Designing a minibinder against a TNase-like protein

The starting design is a helical, 70-residue minibinder that lays its third and fourth helices and its C-terminal tail against a TNase-like domain-containing protein from Methyloceanibacter methanicus. All structures and changes in binding described here are computational predictions, unconfirmed by measurement.

Target: MRPGVRDDRPSAKLVAVDGDSLRASNGEEYRIFAIDAPELHQTCTDAKGKEWDCGRAAKTALAKLIRSGDVSCVEKATDKYGRNVAQCRAKGVPDIGETMVREGYAIDLGRKTGFAYAGVESEARAAGKGIWAGTFQRPGEWRENNPRTD

Starting binder: QTDYEKGKEKYKDEPEAQKNLDKLKKVSKEPDLLIGIALKQAKKPEQFIDILAYMLESIAKDGDSLDLYQ

This is the structural model for those sequences.
């Protein structure tokens, strides 16, 4: 199934796969527009120097935002893996990607999405939200330094 | 009036904003586009300074290309 008659309707029940990806029950995959969340197995360091599972926390935060089941996405592009790159909303959450960045569970993806959430990221950093409470490796760099072991 | 000129005027009393604006103009291929984004998103001077710094860091790491998502 595809986004519905008003192109922002989800085609099926959605679940969070990680902090920036959703999968529909019909197999369709959505990449949340303009954000990059810690990789699923990535850890961060908190303000006291203690490690925490920030990748799993980001997945949990995304899952919480979509819990209502009223998720609607507007497709912005298709990536090279065939995923729908989409801007999504849920009940009480007008912009899921923006909220993930504001709460410190994702960063702005940067130049290729026009610095879409740079201001919201600046707010999260100043407030020490989530991953900004301590230190972390940017997800792209973490990916490069932690290739899949399977 | 360019977005560079708008930023210089709006933040004339912010030395760090002036520095970041001038650096961005020097290193970016599209400084007015980037400054316009920063002007639209910043709600206060600290954010404007921070957004420009983020853009400068992005250029230093990945080269300048506001290659919007295709």
């Amino acid at each position: 199934m595809r986004p519905g008659v008003r192109d922002d309707r989800p085609s099926a029940k959605l679940v969070a796969v990680d902090g920036d990806s959703l999968r529909a029950s019909n197999g369709e995959e959505y990449r949340i527009f303009a954000i990059d969340a810690p990789e699923l197995h990535q850890t961060c360091t908190d303000a006291k120097g203690k490690e925490w599972d920030c990748g799993r926390a980001a997945k949990t935060a995304l899952a919480k935002l979509i819990r209502s089941g009223d998720v609607s996405c507007v497709e912005k592009a298709t990536d090279k893996y065939g995923r729908n790159v989409a801007q999504c909303r849920a009940k009480g959450v007008p912009d899921i990607g923006e909220t993930m960045v504001r709460e410190g569970y994702a960063i702005d993806l940067g130049r290729k999405t026009g610095f879409a959430y740079a201001g919201v990221e600046s707010e999260a950093r100043a407030a020490g939200k989530g991953i900004w409470a301590g230190t972390f490796q940017r997800p792209g760099e973490w990916r490069e330094n932690n290739p899949r072991t399977d | 009036q360019t977005d560079y000129e708008k930023g210089k005027e709006k933040y004339k009393d912010e030395p760090e904003a002036q520095k970041n604006l001038d650096k961005l103009k020097k290193v970016s291929k599209e400084p007015d586009l980037l400054i316009g984004i920063a002007l639209k998103q910043a709600k206060k001077p600290e954010q404007f300074i921070d957004i420009l710094a983020y853009m400068l860091e992005s250029i230093a790491k990945d080269g300048d290309s506001l290659d919007l998502y295709q």

The site is a target loop running from Asp108 to Phe115 and the helix that follows. Binder Leu34, Tyr54, Met55, Ser58 and Leu66 gather around target Phe115, while binder Gln41 hydrogen-bonds to the backbone where loop becomes helix. Binder Ile51 and Asp50 lie along that helix, and the tail reaches target Arg111 and Lys112. Each round modifies the incumbent, the best design so far, and is judged against it. Substitutions always refer to binder residues.

The first round, Tyr54→Lys/Ser65→Asn, is computed to be favorable and becomes the incumbent. Lysine preserves the tyrosine's packing and its hydrogen bond to the backbone of target Asp108, and adds salt bridges to target Asp108 and Glu121. These plausibly outweigh the nearby positive charge of target Arg138 and the backbone hydrogen bond to target Arg111 that disappears with Ser65.

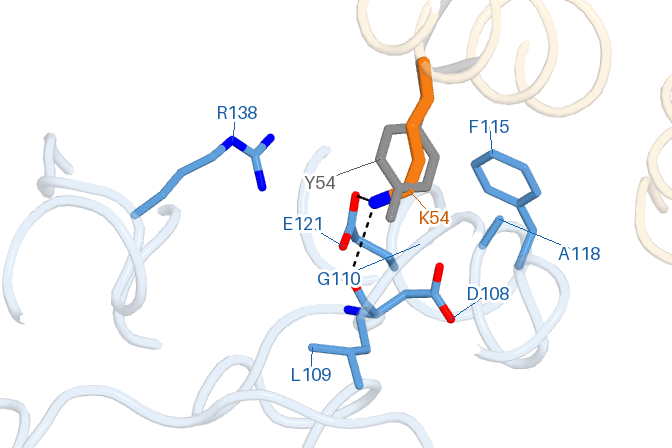
Tyr54→Lys near target Asp108, Phe115 and Glu121, with the old side chain gray, the new one orange and target residues blue. In every panel, a dashed line is a polar contact in that particular model; some don't hold up in repeat predictions, and the text doesn't count them.

Ile37→Arg/Gln41→Arg is expected to reduce affinity sharply, and no reliable pose emerges. Ile37 only grazes the target, but Gln41 hydrogen-bonds to the backbone of target Phe115, Ala116, Ala118 and Gly119. A long, charged arginine probably cannot reproduce that close fit.

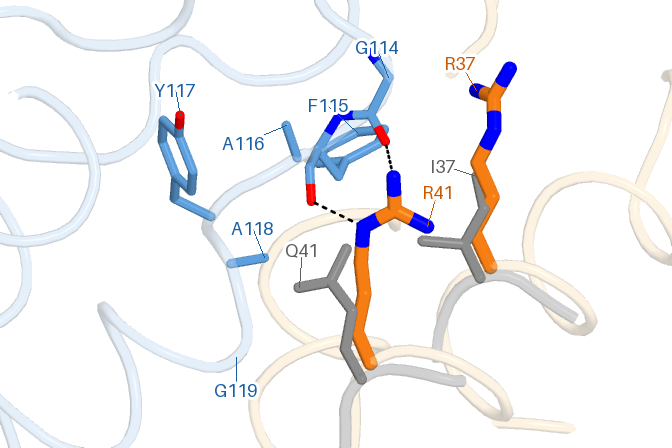
Ile37→Arg/Gln41→Arg beside target residues Gly114 through Gly119.

Leu34→Ile/Asp50→Asn is computed to be strongly unfavorable. The β-branched isoleucine loses leucine's packing on target Phe115, and asparagine only brushes target Ser122, to which the aspartate hydrogen-bonds. Binder Gln41 also lets go of target Ala116. Both substitutions look conservative, and either could be responsible.

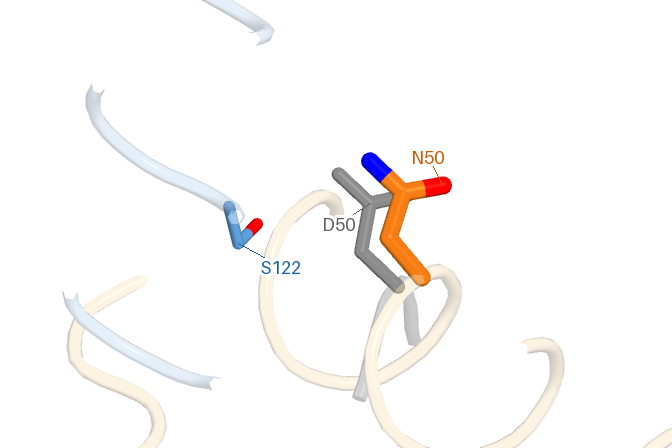
Asp50→Asn next to target Ser122.

With Lys54→Glu/Gln70→Lys, expected affinity falls steeply. Glutamate finds a salt bridge to target Arg125, but abandons target Asp108 and places a negative charge near target Glu121. Since Gln70 makes only glancing contact, the charge reversal is the likelier cause.

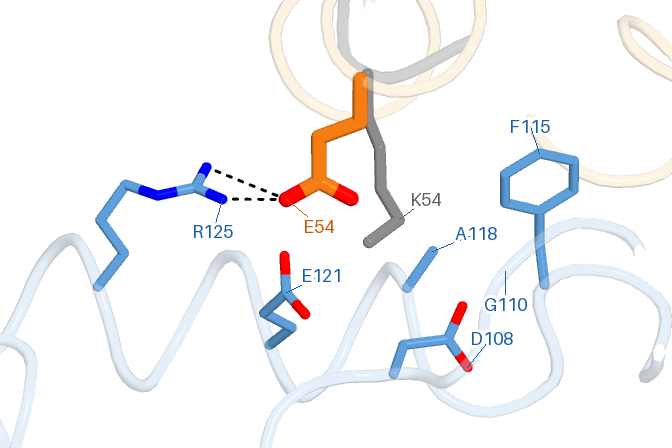
Lys54→Glu among target Asp108, Glu121 and Arg125.

Asp50→Asn/Met55→Leu is also computed to be highly unfavorable, leaving no dependable pose. The residues replaced are those that hydrogen-bond to target Ser122 and pack on target Phe115, respectively. Asn50 has now appeared in two large losses, though never alone.

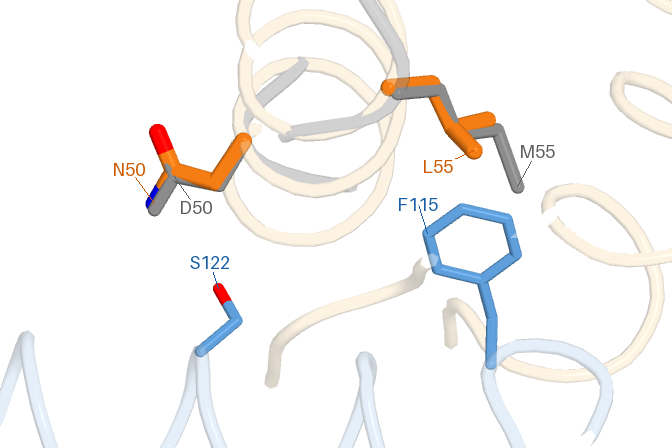
Asp50→Asn/Met55→Leu laid onto the incumbent's pose, with target Phe115 and Ser122.

Gln41→Tyr/Gln47→Tyr/Leu68→Glu is expected to reduce affinity greatly. Tyr47 spreads over target Ser122, Glu123 and Ala126, but Tyr41 makes none of the glutamine's backbone hydrogen bonds, and Glu68 gives up leucine's packing on target Arg111. Added surface along the helix apparently cannot repay those losses.

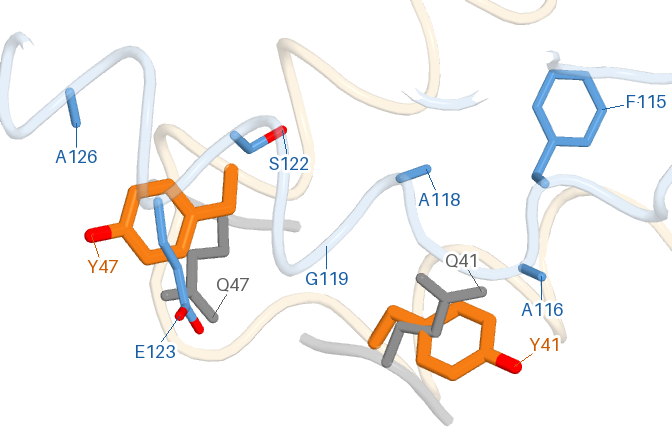
Gln41→Tyr/Gln47→Tyr along the target from Phe115 to Ala126.

Val27→Ile/Gln47→Met is expected to enhance affinity and is carried forward. Where glutamine rests on target Ser122, methionine packs on target Gly119 and Glu123. A flexible nonpolar chain should suit the helix surface that a glycine leaves exposed. Position 27 has no steady target contact before or after, so any contribution from it would be indirect.

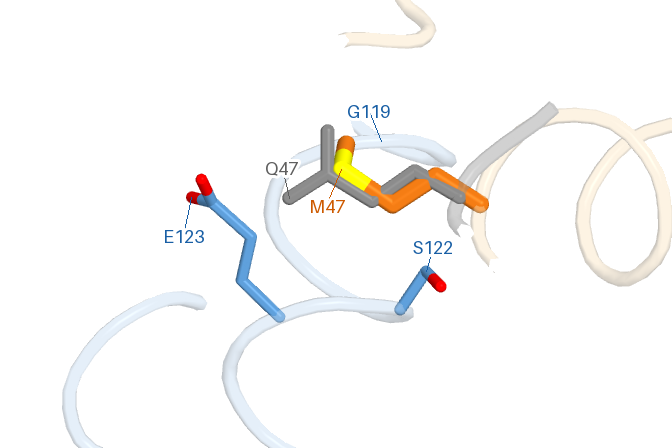
Gln47→Met against target Gly119, Ser122 and Glu123.

Glu46→Tyr/Asp62→His/Asp67→Val is computed to be favorable and takes over as incumbent. Tyr46 makes new contact with target Ala126, His62 packs on target Arg111 as the aspartate did, and Val67 gains a backbone-to-backbone hydrogen bond with that arginine. In the tail, Leu66 now packs on target Phe115, and Tyr69 on target Phe33 and Ala77. Binder Lys43 and Lys61 lose their salt bridges to target Glu123 and Glu141, which suggests that a better-seated tail and wider packing count for more.

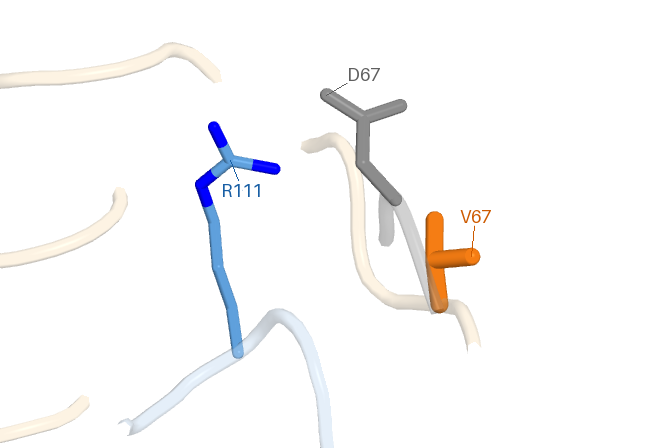
Asp67→Val alongside target Arg111.

For Tyr46→His/Met55→Phe, the computed effect is unfavorable. The smaller histidine scarcely reaches target Ala126. Phe55 still packs on target Phe115, but the hydrogen bonds from binder Gln41 to target Ala116 and from binder Lys54 to target Asp108 disappear, perhaps because the rigid ring displaces its neighbors.

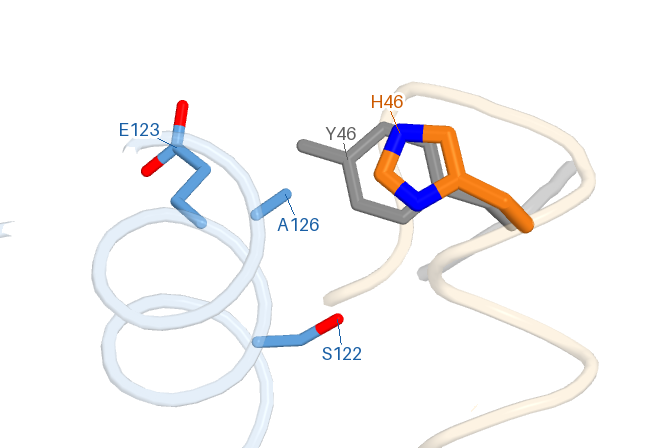
Tyr46→His near target Ser122, Glu123 and Ala126.

Leu34→Ser/Gln41→Met/Asp50→Leu is expected to reduce affinity severely and yields no credible pose. It removes a hydrophobic partner of target Phe115, along with the polar groups that bond to the target's backbone and Ser122. The damage cannot be apportioned among them.

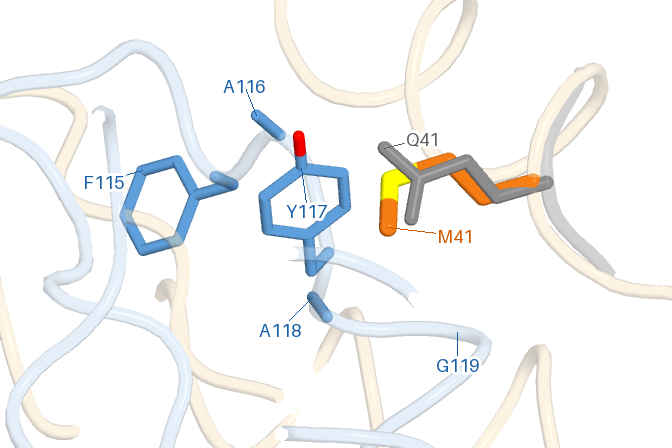
Gln41→Met laid onto the incumbent's pose, beside target Phe115 through Gly119.

Ile51→Met/Leu66→Phe is computed to be unfavorable. Met51 still packs on target Ala118 and Gly119, and Phe66 on target Arg111 and Phe115. Binder Lys54 loses its packing on target Asp108, but otherwise the contacts offer little explanation.

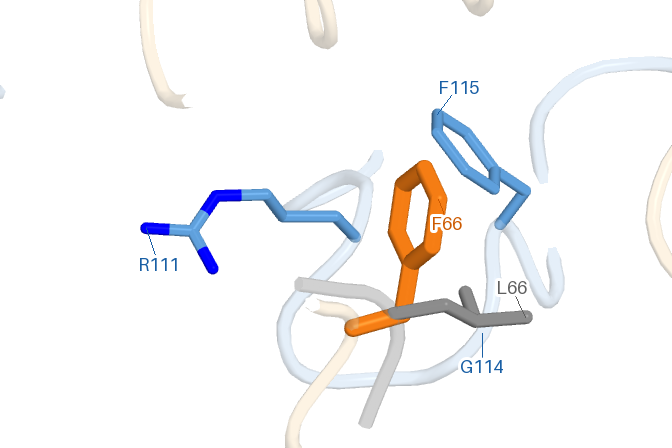
Leu66→Phe with target Arg111, Gly114 and Phe115.

A large drop in affinity is expected from Gln41→Phe/Leu68→Met. Phenylalanine packs on target Phe115 and Ala116 but cannot replace the amide's hydrogen bonds, and Met68 slips away from target Lys112. Binder Leu34 and Ser58 also come off target Phe115, and Met47 off target Gly119, as though the ring wedges the surfaces apart.

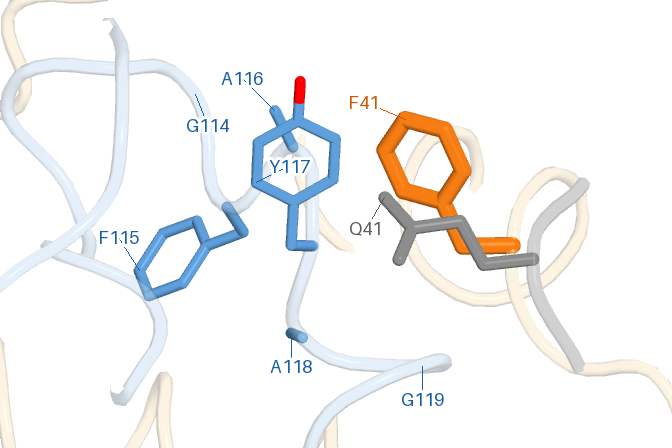
Gln41→Phe facing target Gly114 through Gly119.

Met47→His/Asp50→Thr is expected to reduce affinity. Histidine shifts from target Gly119 toward Ser122 and Glu123, while threonine keeps the hydrogen bond to target Ser122 but not the packing. Binder Lys43 regains its salt bridge to target Glu123, which does not make up the difference.

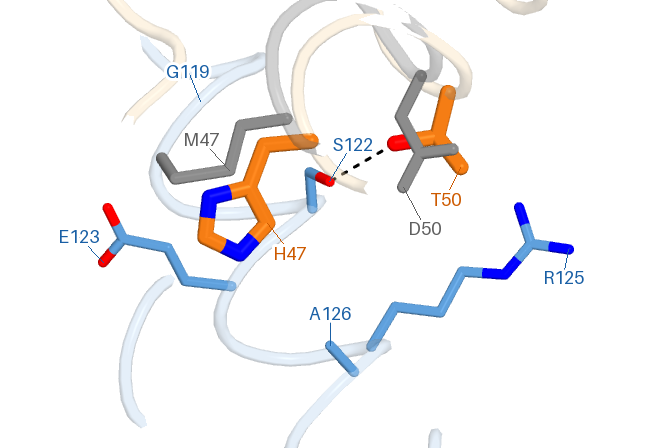
Met47→His/Asp50→Thr over target Gly119, Ser122 and Glu123.

Lys54→Leu/Val67→Glu/Leu68→Tyr is computed to be unfavorable. Leucine packs on target Ala118 but forfeits lysine's bonds to target Asp108 and Glu121. The tail also rearranges: Glu67 loses the backbone bond to target Arg111, Tyr68 moves from target Lys112 to Thr113 and Gly114, and Tyr69 leaves target Phe33.

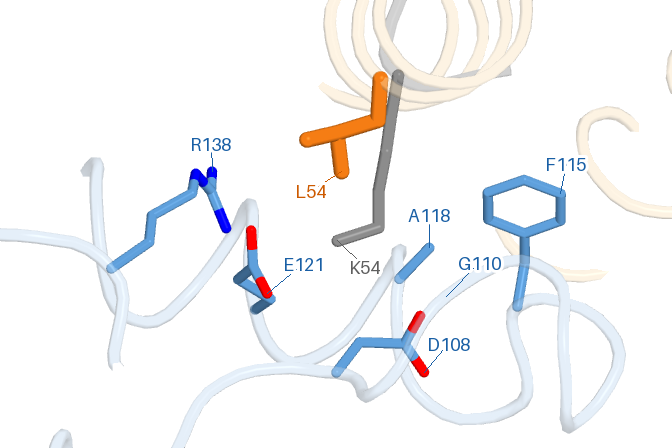
Lys54→Leu near target Asp108, Ala118 and Glu121.

Val67→Tyr/Gln70→Met is computed to be roughly neutral, so the incumbent stays. Tyrosine keeps the backbone bond to target Arg111 and adds packing there and on target Lys112, while position 70 still only skims target Lys76. Binder Lys61 recovers its salt bridge to target Glu141, but Tyr69 leaves target Ala77, so gains and losses may cancel.

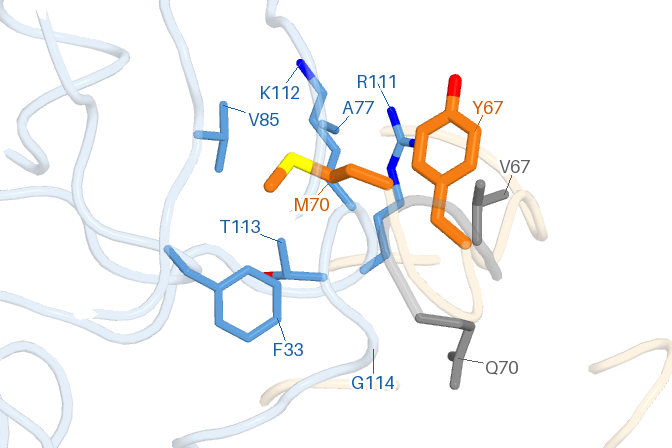
Val67→Tyr/Gln70→Met with target Phe33, Ala77, Arg111 and Lys112.

Gln41→Glu/Met47→Pro is computed to be very unfavorable, with no trustworthy pose. Glutamate has glutamine's shape, but its carboxylate cannot donate hydrogen bonds. Proline removes the methionine that covers target Gly119 and may also distort the binder's fourth helix.

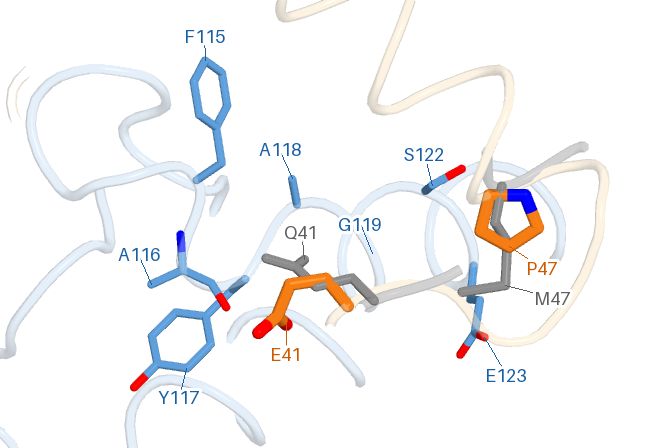
Gln41→Glu/Met47→Pro beside target Phe115, Gly119 and Glu123.

Lys54→Met/Leu68→Lys leaves expected affinity essentially unchanged and is not adopted. Methionine trades lysine's polar bonds for packing on target Ala118 and Glu121, Lys68 has little contact with target Lys112, and binder Lys61 pairs again with target Glu141. A positive charge at 54 therefore seems dispensable, at least in this combination.

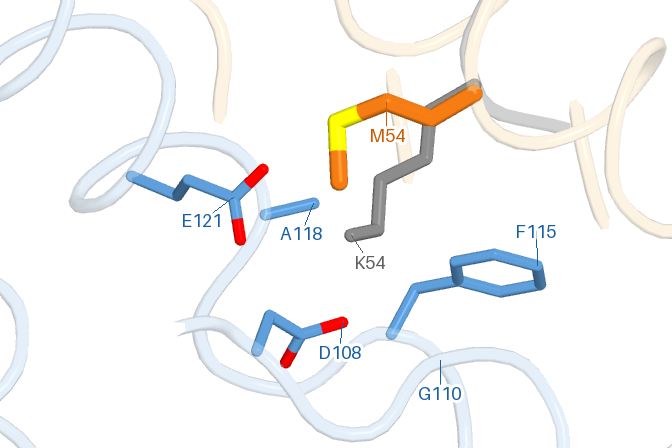
Lys54→Met near target Asp108, Ala118 and Glu121.

The best design overall is the incumbent from round eight, which carries Val27→Ile/Glu46→Tyr/Gln47→Met/Tyr54→Lys/Asp62→His/Ser65→Asn/Asp67→Val. Its interface is predicted with confidence, and its expected affinity is far above that of the starting design.

Final binder: QTDYEKGKEKYKDEPEAQKNLDKLKKISKEPDLLIGIALKQAKKPYMFIDILAKMLESIAKHGDNLVLYQ

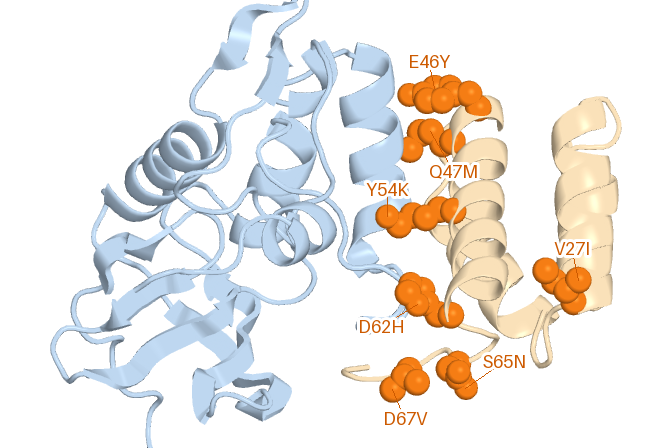
The whole final complex, with the target pale blue, the binder pale orange and side chains that differ from the start as orange spheres.

The predictions favor a binder that surrounds target Phe115 with Leu34, Met55, Ser58 and Leu66, and meets the adjacent backbone with the neutral amide of Gln41. Every variant replacing that glutamine, whether with a charged, aromatic or aliphatic residue, fares much worse. Along the target helix, they favor Asp50 at Ser122, nonpolar Met47 and Ile51 over Gly119, and a ring as large as Tyr46 at Ala126. Position 54 appears to want a long, flexible chain near target Asp108 and Glu121, with lysine or methionine preferred to acidic glutamate or shorter leucine. The tail does best with its backbone bonded to target Arg111, which valine or tyrosine at 67 allows.

The main things to avoid are replacing Gln41 or Asp50, reshaping the side chains around target Phe115, and trading close packing for peripheral salt bridges. Because substitutions always came in groups, each of these preferences is an inference from the overall pattern.